Mutations in a minibinder against a DUF2116 family protein

The target is a DUF2116 family Zn-ribbon domain-containing protein from Prolixibacteraceae.

Target sequence: MEARKCMECGEPLRGRADQKFCNDLCRNAYNNNKLGKSSNYMRKINRLLKKNHAILRELNPQDKTTAFRSTLEKHGFEFDYHTHLYTTRSGRIYYFVYDQGYSELDNNKFVLVKKEDIL

Starting binder sequence: SVDELIEALIIIFRANLSRRDFREGLRELKRAGRDYERLRRVAQKFMPKMSPLARQNVEDALEEIRRALQ

This is the structural model for those sequences.
């Protein structure tokens, strides 16, 4: 009734009381399933980051430009999805998606920059 | 202000046109002044040389200029 069961396959366990899997194959399958769910979430985030990166690069093909918030919004830019921040000595914050950066200006505009042109 | 929006349009031109086309576009934008219809005609002339997203960015700039001039 209270027989301990393998957490992966469900077969009765015959070993020590702290045993959770009948063998290494079941343990690896169980752990790989958990990693698979985490990997799916990471893939979702990576797709959002790649989309943002492509939008910034198309709007700023050279080194620096201005882009309107409405343009970014119309093309599905996800403002919360970036890889890191850079804060200048004056305190201006640039949000970077890999090598492409954006920072808010007045009038619902953003300055778009590249890593090489500011770092 | 209207001047800030026109400056944004110039910056978009610089970023998205060849040096030769930008020089021509800048001269035409300066000649157009604060006249929305003239600015729109200049932008339409150079937009085919830009990416689809850059063209949308120009259209949004023009709409903001139009509203600011009303």

All structures and outcomes here are computed predictions, and none has been measured experimentally.

1. The binder takes three mutations: Glu4 to Lys in helix 1, and Pro52 to Met and Asn57 to His in helix 4. Glu4 has no stable contact, and Pro52 only grazes target Glu58. Asn57 sits against target Leu59, Ala67 and Thr71, hydrogen bonding to Thr71 and the backbone of Thr66 and Phe68. The variant is likely to bind far less avidly than the starting sequence, which remains the parent. No reliable bound arrangement emerges. Disrupted Asn57 bonds are a plausible cause, though the three effects cannot be separated.

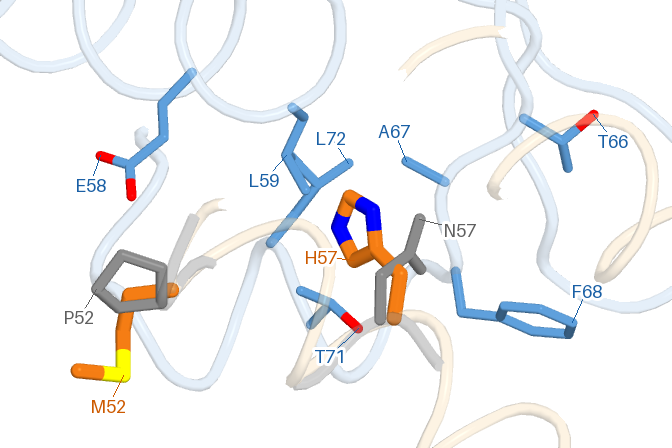
Asn57 to His and Pro52 to Met are overlaid on the parent's pose near target Glu58, Leu59, Thr66, Phe68 and Thr71, with old side chains gray, new ones orange and target residues blue. In every panel, a dashed line is a polar contact in that particular model; the description keeps to bonds found in a majority of the models.

2. This design combines Lys30 to Glu, Leu53 to Ile and Asp60 to Gln. Lys30, in helix 2, has no lasting target contact. In helix 4, Leu53 nestles among target Ile55, Glu58, Leu59 and His75, while Asp60 touches target Phe68, hydrogen bonds to Ser70 and Thr71, and forms a salt bridge with Lys74. Under these mutations, predicted affinity goes up, and the design becomes the parent sequence. Ile53 keeps the same neighbors but drops a backbone hydrogen bond to target Glu58. Gln60 retains only target Phe68 and Ser70, and Glu30 makes no stable contact. Isoleucine may fit its partly hydrophobic patch better, but the contacts do not explain the gain.

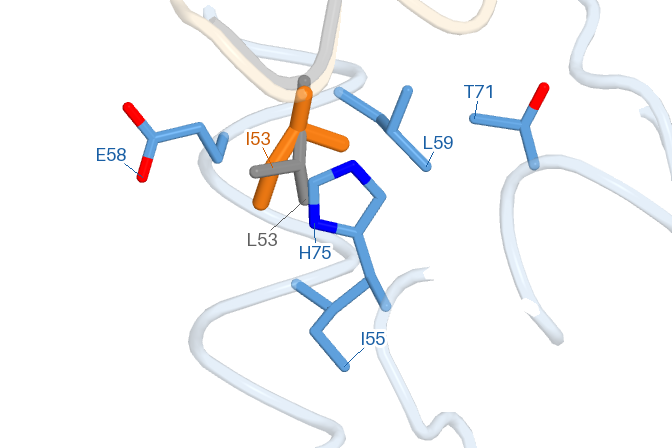
Leu53 to Ile is shown among target Ile55, Glu58, Leu59 and His75.

3. Ser51 to Thr alters a loop residue resting on target Glu58, and Glu64 to Gln alters a helix 4 residue lying against target Phe68. Modelled engagement of the target wanes sharply, and the parent sequence stays. The variant cannot be placed on the target with confidence. Both mutations are conservative, and the earlier contacts offer no clear explanation.

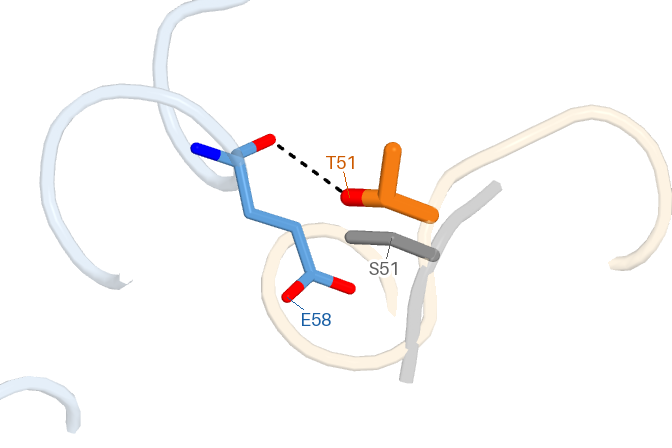
Ser51 to Thr is shown beside target Glu58.

4. Ile53 to Arg and Asn57 to Val change the residue covering target Ile55 and Leu59 and the one bonded to the target backbone at Thr66 and Phe68. According to the prediction, the pair makes the binder much worse at holding the target, and it is discarded. No convincing complex forms. Arginine probably suits the nonpolar patch poorly, and valine's side chain cannot hydrogen bond, so either could be responsible.

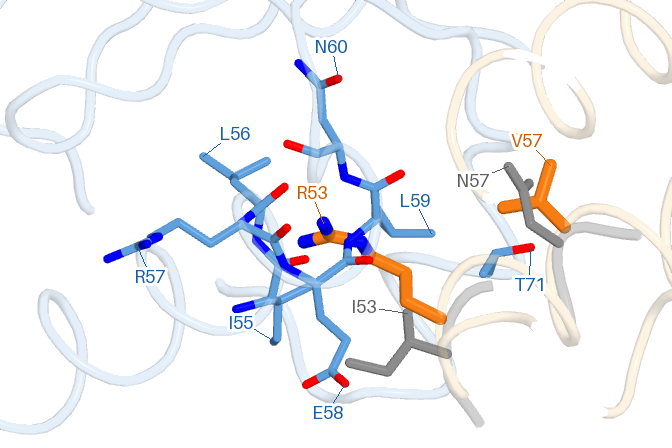
Ile53 to Arg and Asn57 to Val are overlaid on the parent's pose near target Ile55, Glu58, Leu59 and Thr71.

5. Ala61 to Ser is a single mutation in helix 4, where the alanine methyl meets target Phe68. The variant is likely to bind far less avidly than the parent sequence and is dropped. Its position on the target is uncertain. A hydroxyl pressed against the aromatic ring would presumably shed water without gaining a good bonding partner.

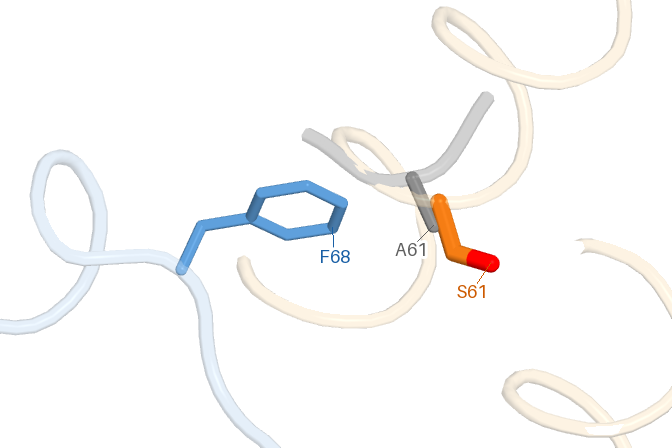
Ala61 to Ser is shown beside target Phe68.

6. Ala15 to Val comes with Gln60 to His. Ala15, in helix 1, touches target Thr65 and makes a backbone hydrogen bond to Gln62, while Gln60 contacts target Phe68 and Ser70. Under these mutations, computed affinity goes down steeply, and neither is kept. The model finds no dependable binding mode. Valine may crowd its site, or histidine may miss the bond to target Ser70.

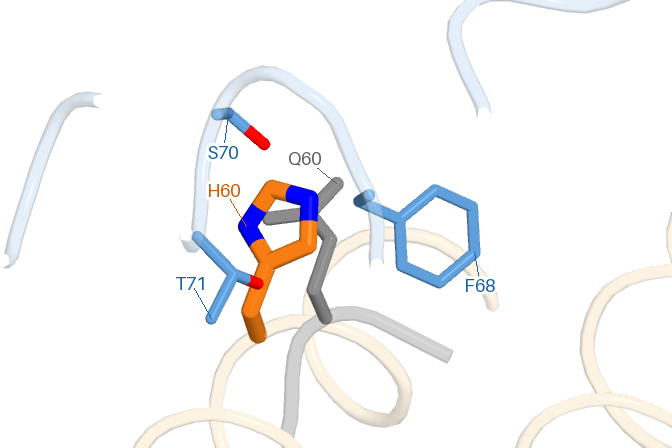
Gln60 to His is shown with target Phe68, Ser70 and Thr71.

7. Gln60 to Asp restores the starting residue where glutamine touches target Phe68 and hydrogen bonds to Ser70. Predicted engagement intensifies greatly, and this design becomes the parent sequence. Asp60 keeps both contacts and regains the salt bridge to target Lys74 and hydrogen bonds to the side chain and backbone of Thr71. Binder Ala8 and Gln56 also settle back against target Thr66 and Thr71, respectively. The short carboxylate seems well matched to the hydroxyls, backbone amide and positive charge of this target helix. By inference, design 2 gained from Leu53 to Ile, Lys30 to Glu or both, despite its glutamine.

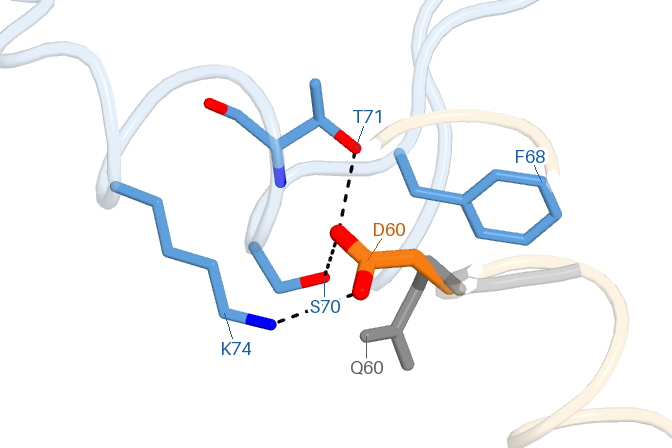
Gln60 to Asp is shown with target Phe68, Ser70, Thr71 and Lys74.

8. Leu5 to Phe and Arg14 to Trp both fall in helix 1. Leu5 leans on target Phe68, and Arg14 makes a backbone hydrogen bond to target Gln62. According to the prediction, they make the binder much worse at holding the target, so the parent sequence stands. No trustworthy interface is available to inspect. Either aromatic group may be too bulky for its site.

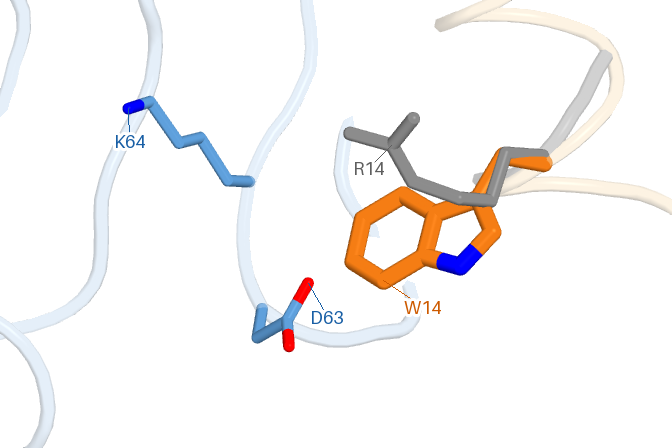
Arg14 to Trp is overlaid on the parent's pose near target Asp63 and Lys64.

9. Asn57 to His now appears alone, replacing the amide bonded to target Thr71 and the backbone of Thr66 and Phe68. The variant is likely to bind far less avidly than the parent sequence and is set aside. It has no well-defined placement. The larger ring probably cannot reproduce the amide's bonding geometry, which could also account for design 1.

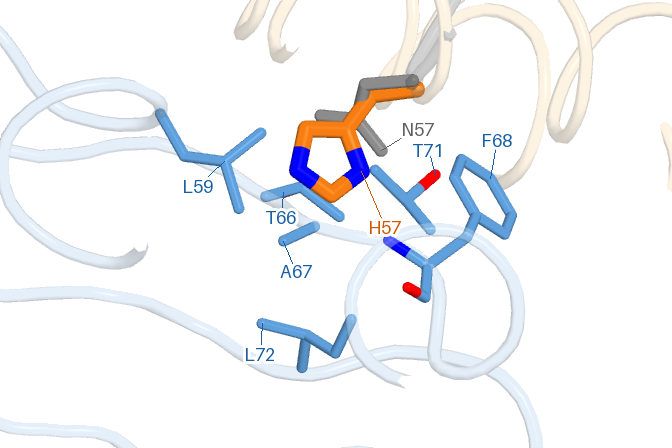
Asn57 to His is overlaid on the parent's pose among target Leu59, Thr66, Ala67, Phe68 and Thr71.

10. This design carries Ala8 to Ile, Ile53 to Asn and Asp60 to Met. Ala8, in helix 1, lies against target Thr66 and Phe68, Ile53 covers the patch around target Leu59, and Asp60 bonds to target Ser70, Thr71 and Lys74. Under these mutations, expected affinity goes down sharply, and none is retained. No credible bound structure results. Methionine cannot replace the carboxylate's bonds, but bulk at position 8 or polarity at 53 may also contribute.

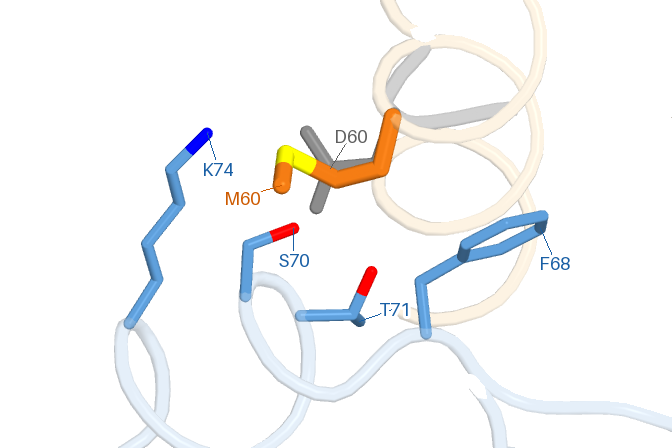
Asp60 to Met is overlaid on the parent's pose near target Phe68, Ser70, Thr71 and Lys74.

11. Asn57 to Ser shortens the polar side chain that reaches target Thr71 and the backbone of Thr66 and Phe68. Computed engagement wanes markedly, leaving the parent sequence in place. Ser57 only brushes target Leu59, Thr66, Ala67 and Thr71, with the hydrogen bonds gone, and binder Asp60 loses contact with target Phe68. Serine is apparently too short to span the site.

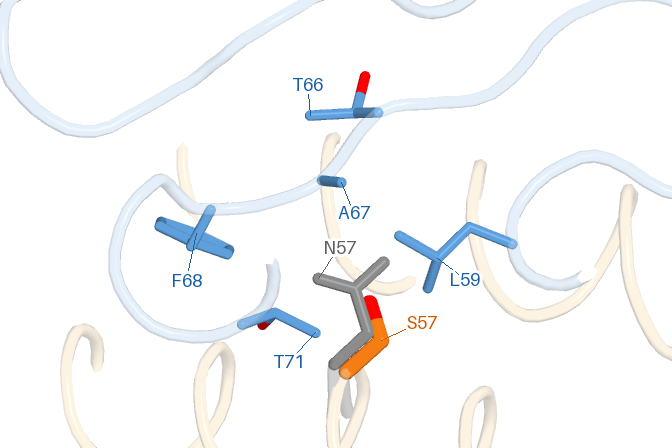
Asn57 to Ser is shown among target Leu59, Thr66, Ala67, Phe68 and Thr71.

12. Ala8 to Tyr, Arg14 to Asn and Asn57 to Met arrive together. Ala8 touches target Thr66 and Phe68, Asn57 bonds to their backbone, and Arg14 has its backbone bond to target Gln62. According to the prediction, the combination makes the binder far worse at holding the target, and it is dropped. The bound geometry is unresolved. Losing the amide at position 57 may suffice, though tyrosine could also crowd the interface.

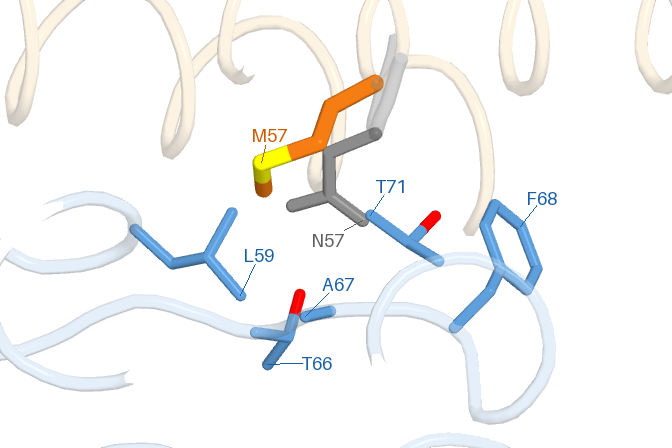
Asn57 to Met is shown among target Leu59, Thr66, Ala67, Phe68 and Thr71.

13. Asn57 to Thr puts a branched, hydroxyl-bearing side chain where the amide bonds to target Thr66, Phe68 and Thr71. The variant is likely to bind much less avidly than the parent sequence and is not kept. The model settles on no reliable complex. As with serine, polarity seems insufficient without asparagine's reach and its paired donor and acceptor.

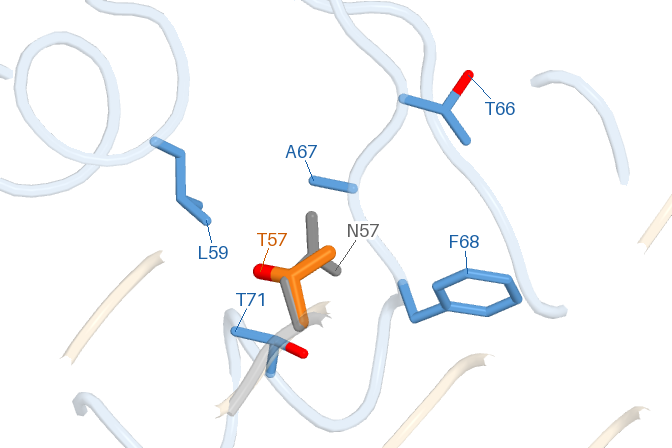
Asn57 to Thr is overlaid on the parent's pose among target Leu59, Thr66, Ala67, Phe68 and Thr71.

14. Ile11 to Ser is paired with Gly25 to Ala. Ile11, in helix 1, rests on target Thr65, while Gly25, in helix 2, has no persistent target contact. Under these mutations, predicted affinity goes up, and the design becomes the parent sequence. Ser11 makes a backbone hydrogen bond to target Thr65 and bonds to both the side chain and backbone of Thr66. Binder Leu17 replaces Arg14 in bonding to target Gln62, and Asn57 loses contact with target Ala67. The serine's bonds plausibly explain the gain, although Ala25, still without a stable contact, may help by steadying its helix.

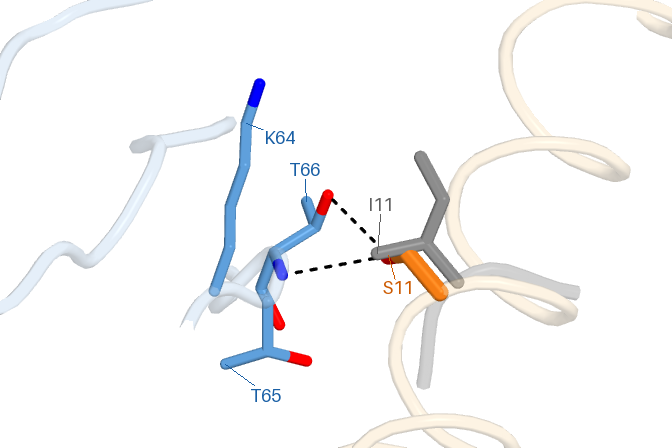
Ile11 to Ser is shown with target Lys64, Thr65 and Thr66.

15. Leu5 to Asp places a charge where leucine lies against target Phe68. Modelled engagement persists about unchanged, and the parent sequence is retained. Asp5 trades that packing for a salt bridge with target Lys109. Binder Glu4 now sits near the like-charged target Asp106, while Ala15 loses contact with target Thr65 and Leu17 loses its bond to target Gln62. The gains and losses appear to cancel.

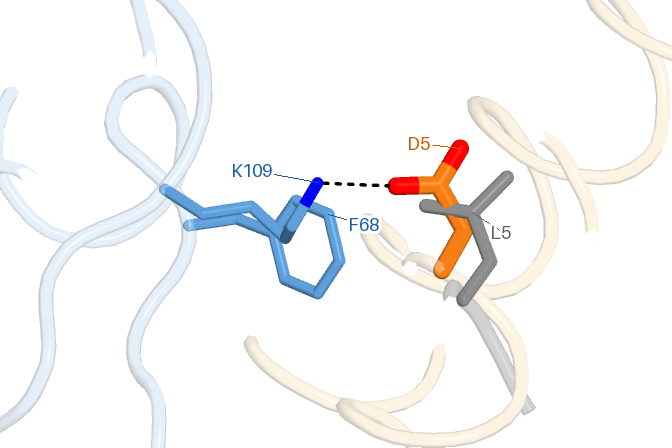
Leu5 to Asp is shown with target Phe68 and Lys109.

16. Ala15 to Gly removes the methyl from a residue that touches target Thr65 and makes a backbone bond to Gln62. According to the prediction, the binder is no better or worse at holding the target, and the parent sequence stays. Gly15 only skims target Pro61, Gln62, Lys64 and Thr65. New contacts may compensate: binder Ala8 meets target Lys109, and Asn16 and Ser51 hydrogen bond to the target backbone at Leu59 and Glu58, respectively.

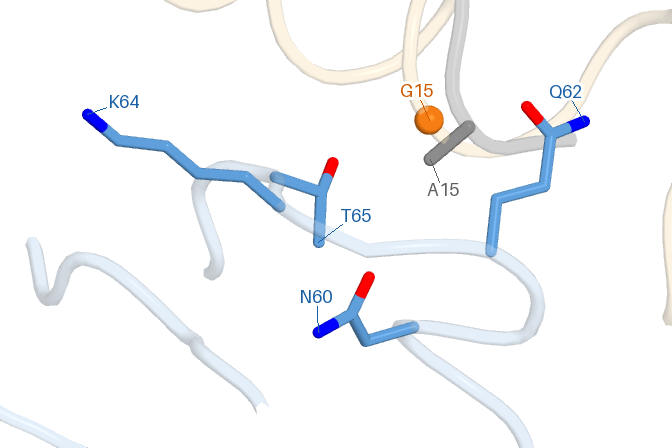
Ala15 to Gly is shown with target Asn60, Gln62, Lys64 and Thr65.

The best overall is design 14, which is predicted to bind far better than the starting sequence, with a confidently modelled interface. It carries Ile11 to Ser, Gly25 to Ala, Lys30 to Glu and Leu53 to Ile.

Final binder sequence: SVDELIEALISIFRANLSRRDFREALRELERAGRDYERLRRVAQKFMPKMSPIARQNVEDALEEIRRALQ

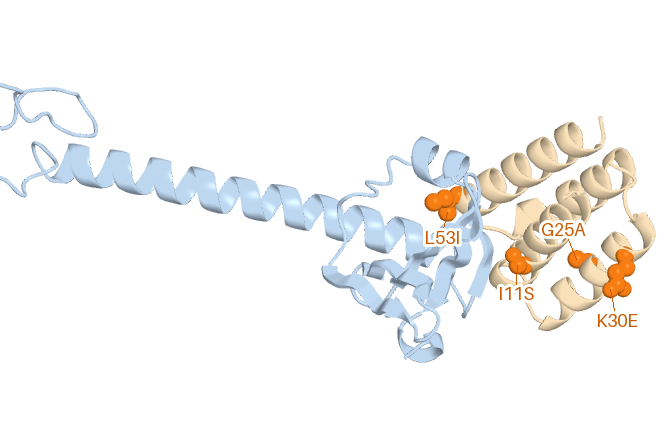
The whole final complex is shown with the target pale blue, the binder pale orange and the side chains that differ from the start as orange spheres.

Against this target, the predictions favor two precise polar anchors on binder helix 4. Asn57 bonds to the target backbone, and histidine, serine and threonine each sharply weaken predicted binding there. Asp60 engages target Ser70, Thr71 and Lys74, and is strongly preferred over glutamine. Beside these anchors, the predictions favor a small nonpolar Ala61 against target Phe68, which binder Leu5, Ala8, Ile12 and Glu64 also surround. A hydrophobic Ile53 near target Ile55 and Leu59 and a hydrogen-bonding Ser11 at target Thr66 also look favorable, though neither is tested alone.

Positions 5 and 15 have some latitude, accepting aspartate and glycine, respectively. The clearest things to avoid are replacing either anchor and adding a hydroxyl at position 61. Larger residues at 5, 8, 14 or 15, polar residues at 53, and Ser51 to Thr with Glu64 to Gln also appear in designs predicted to bind poorly, but their individual effects remain unknown.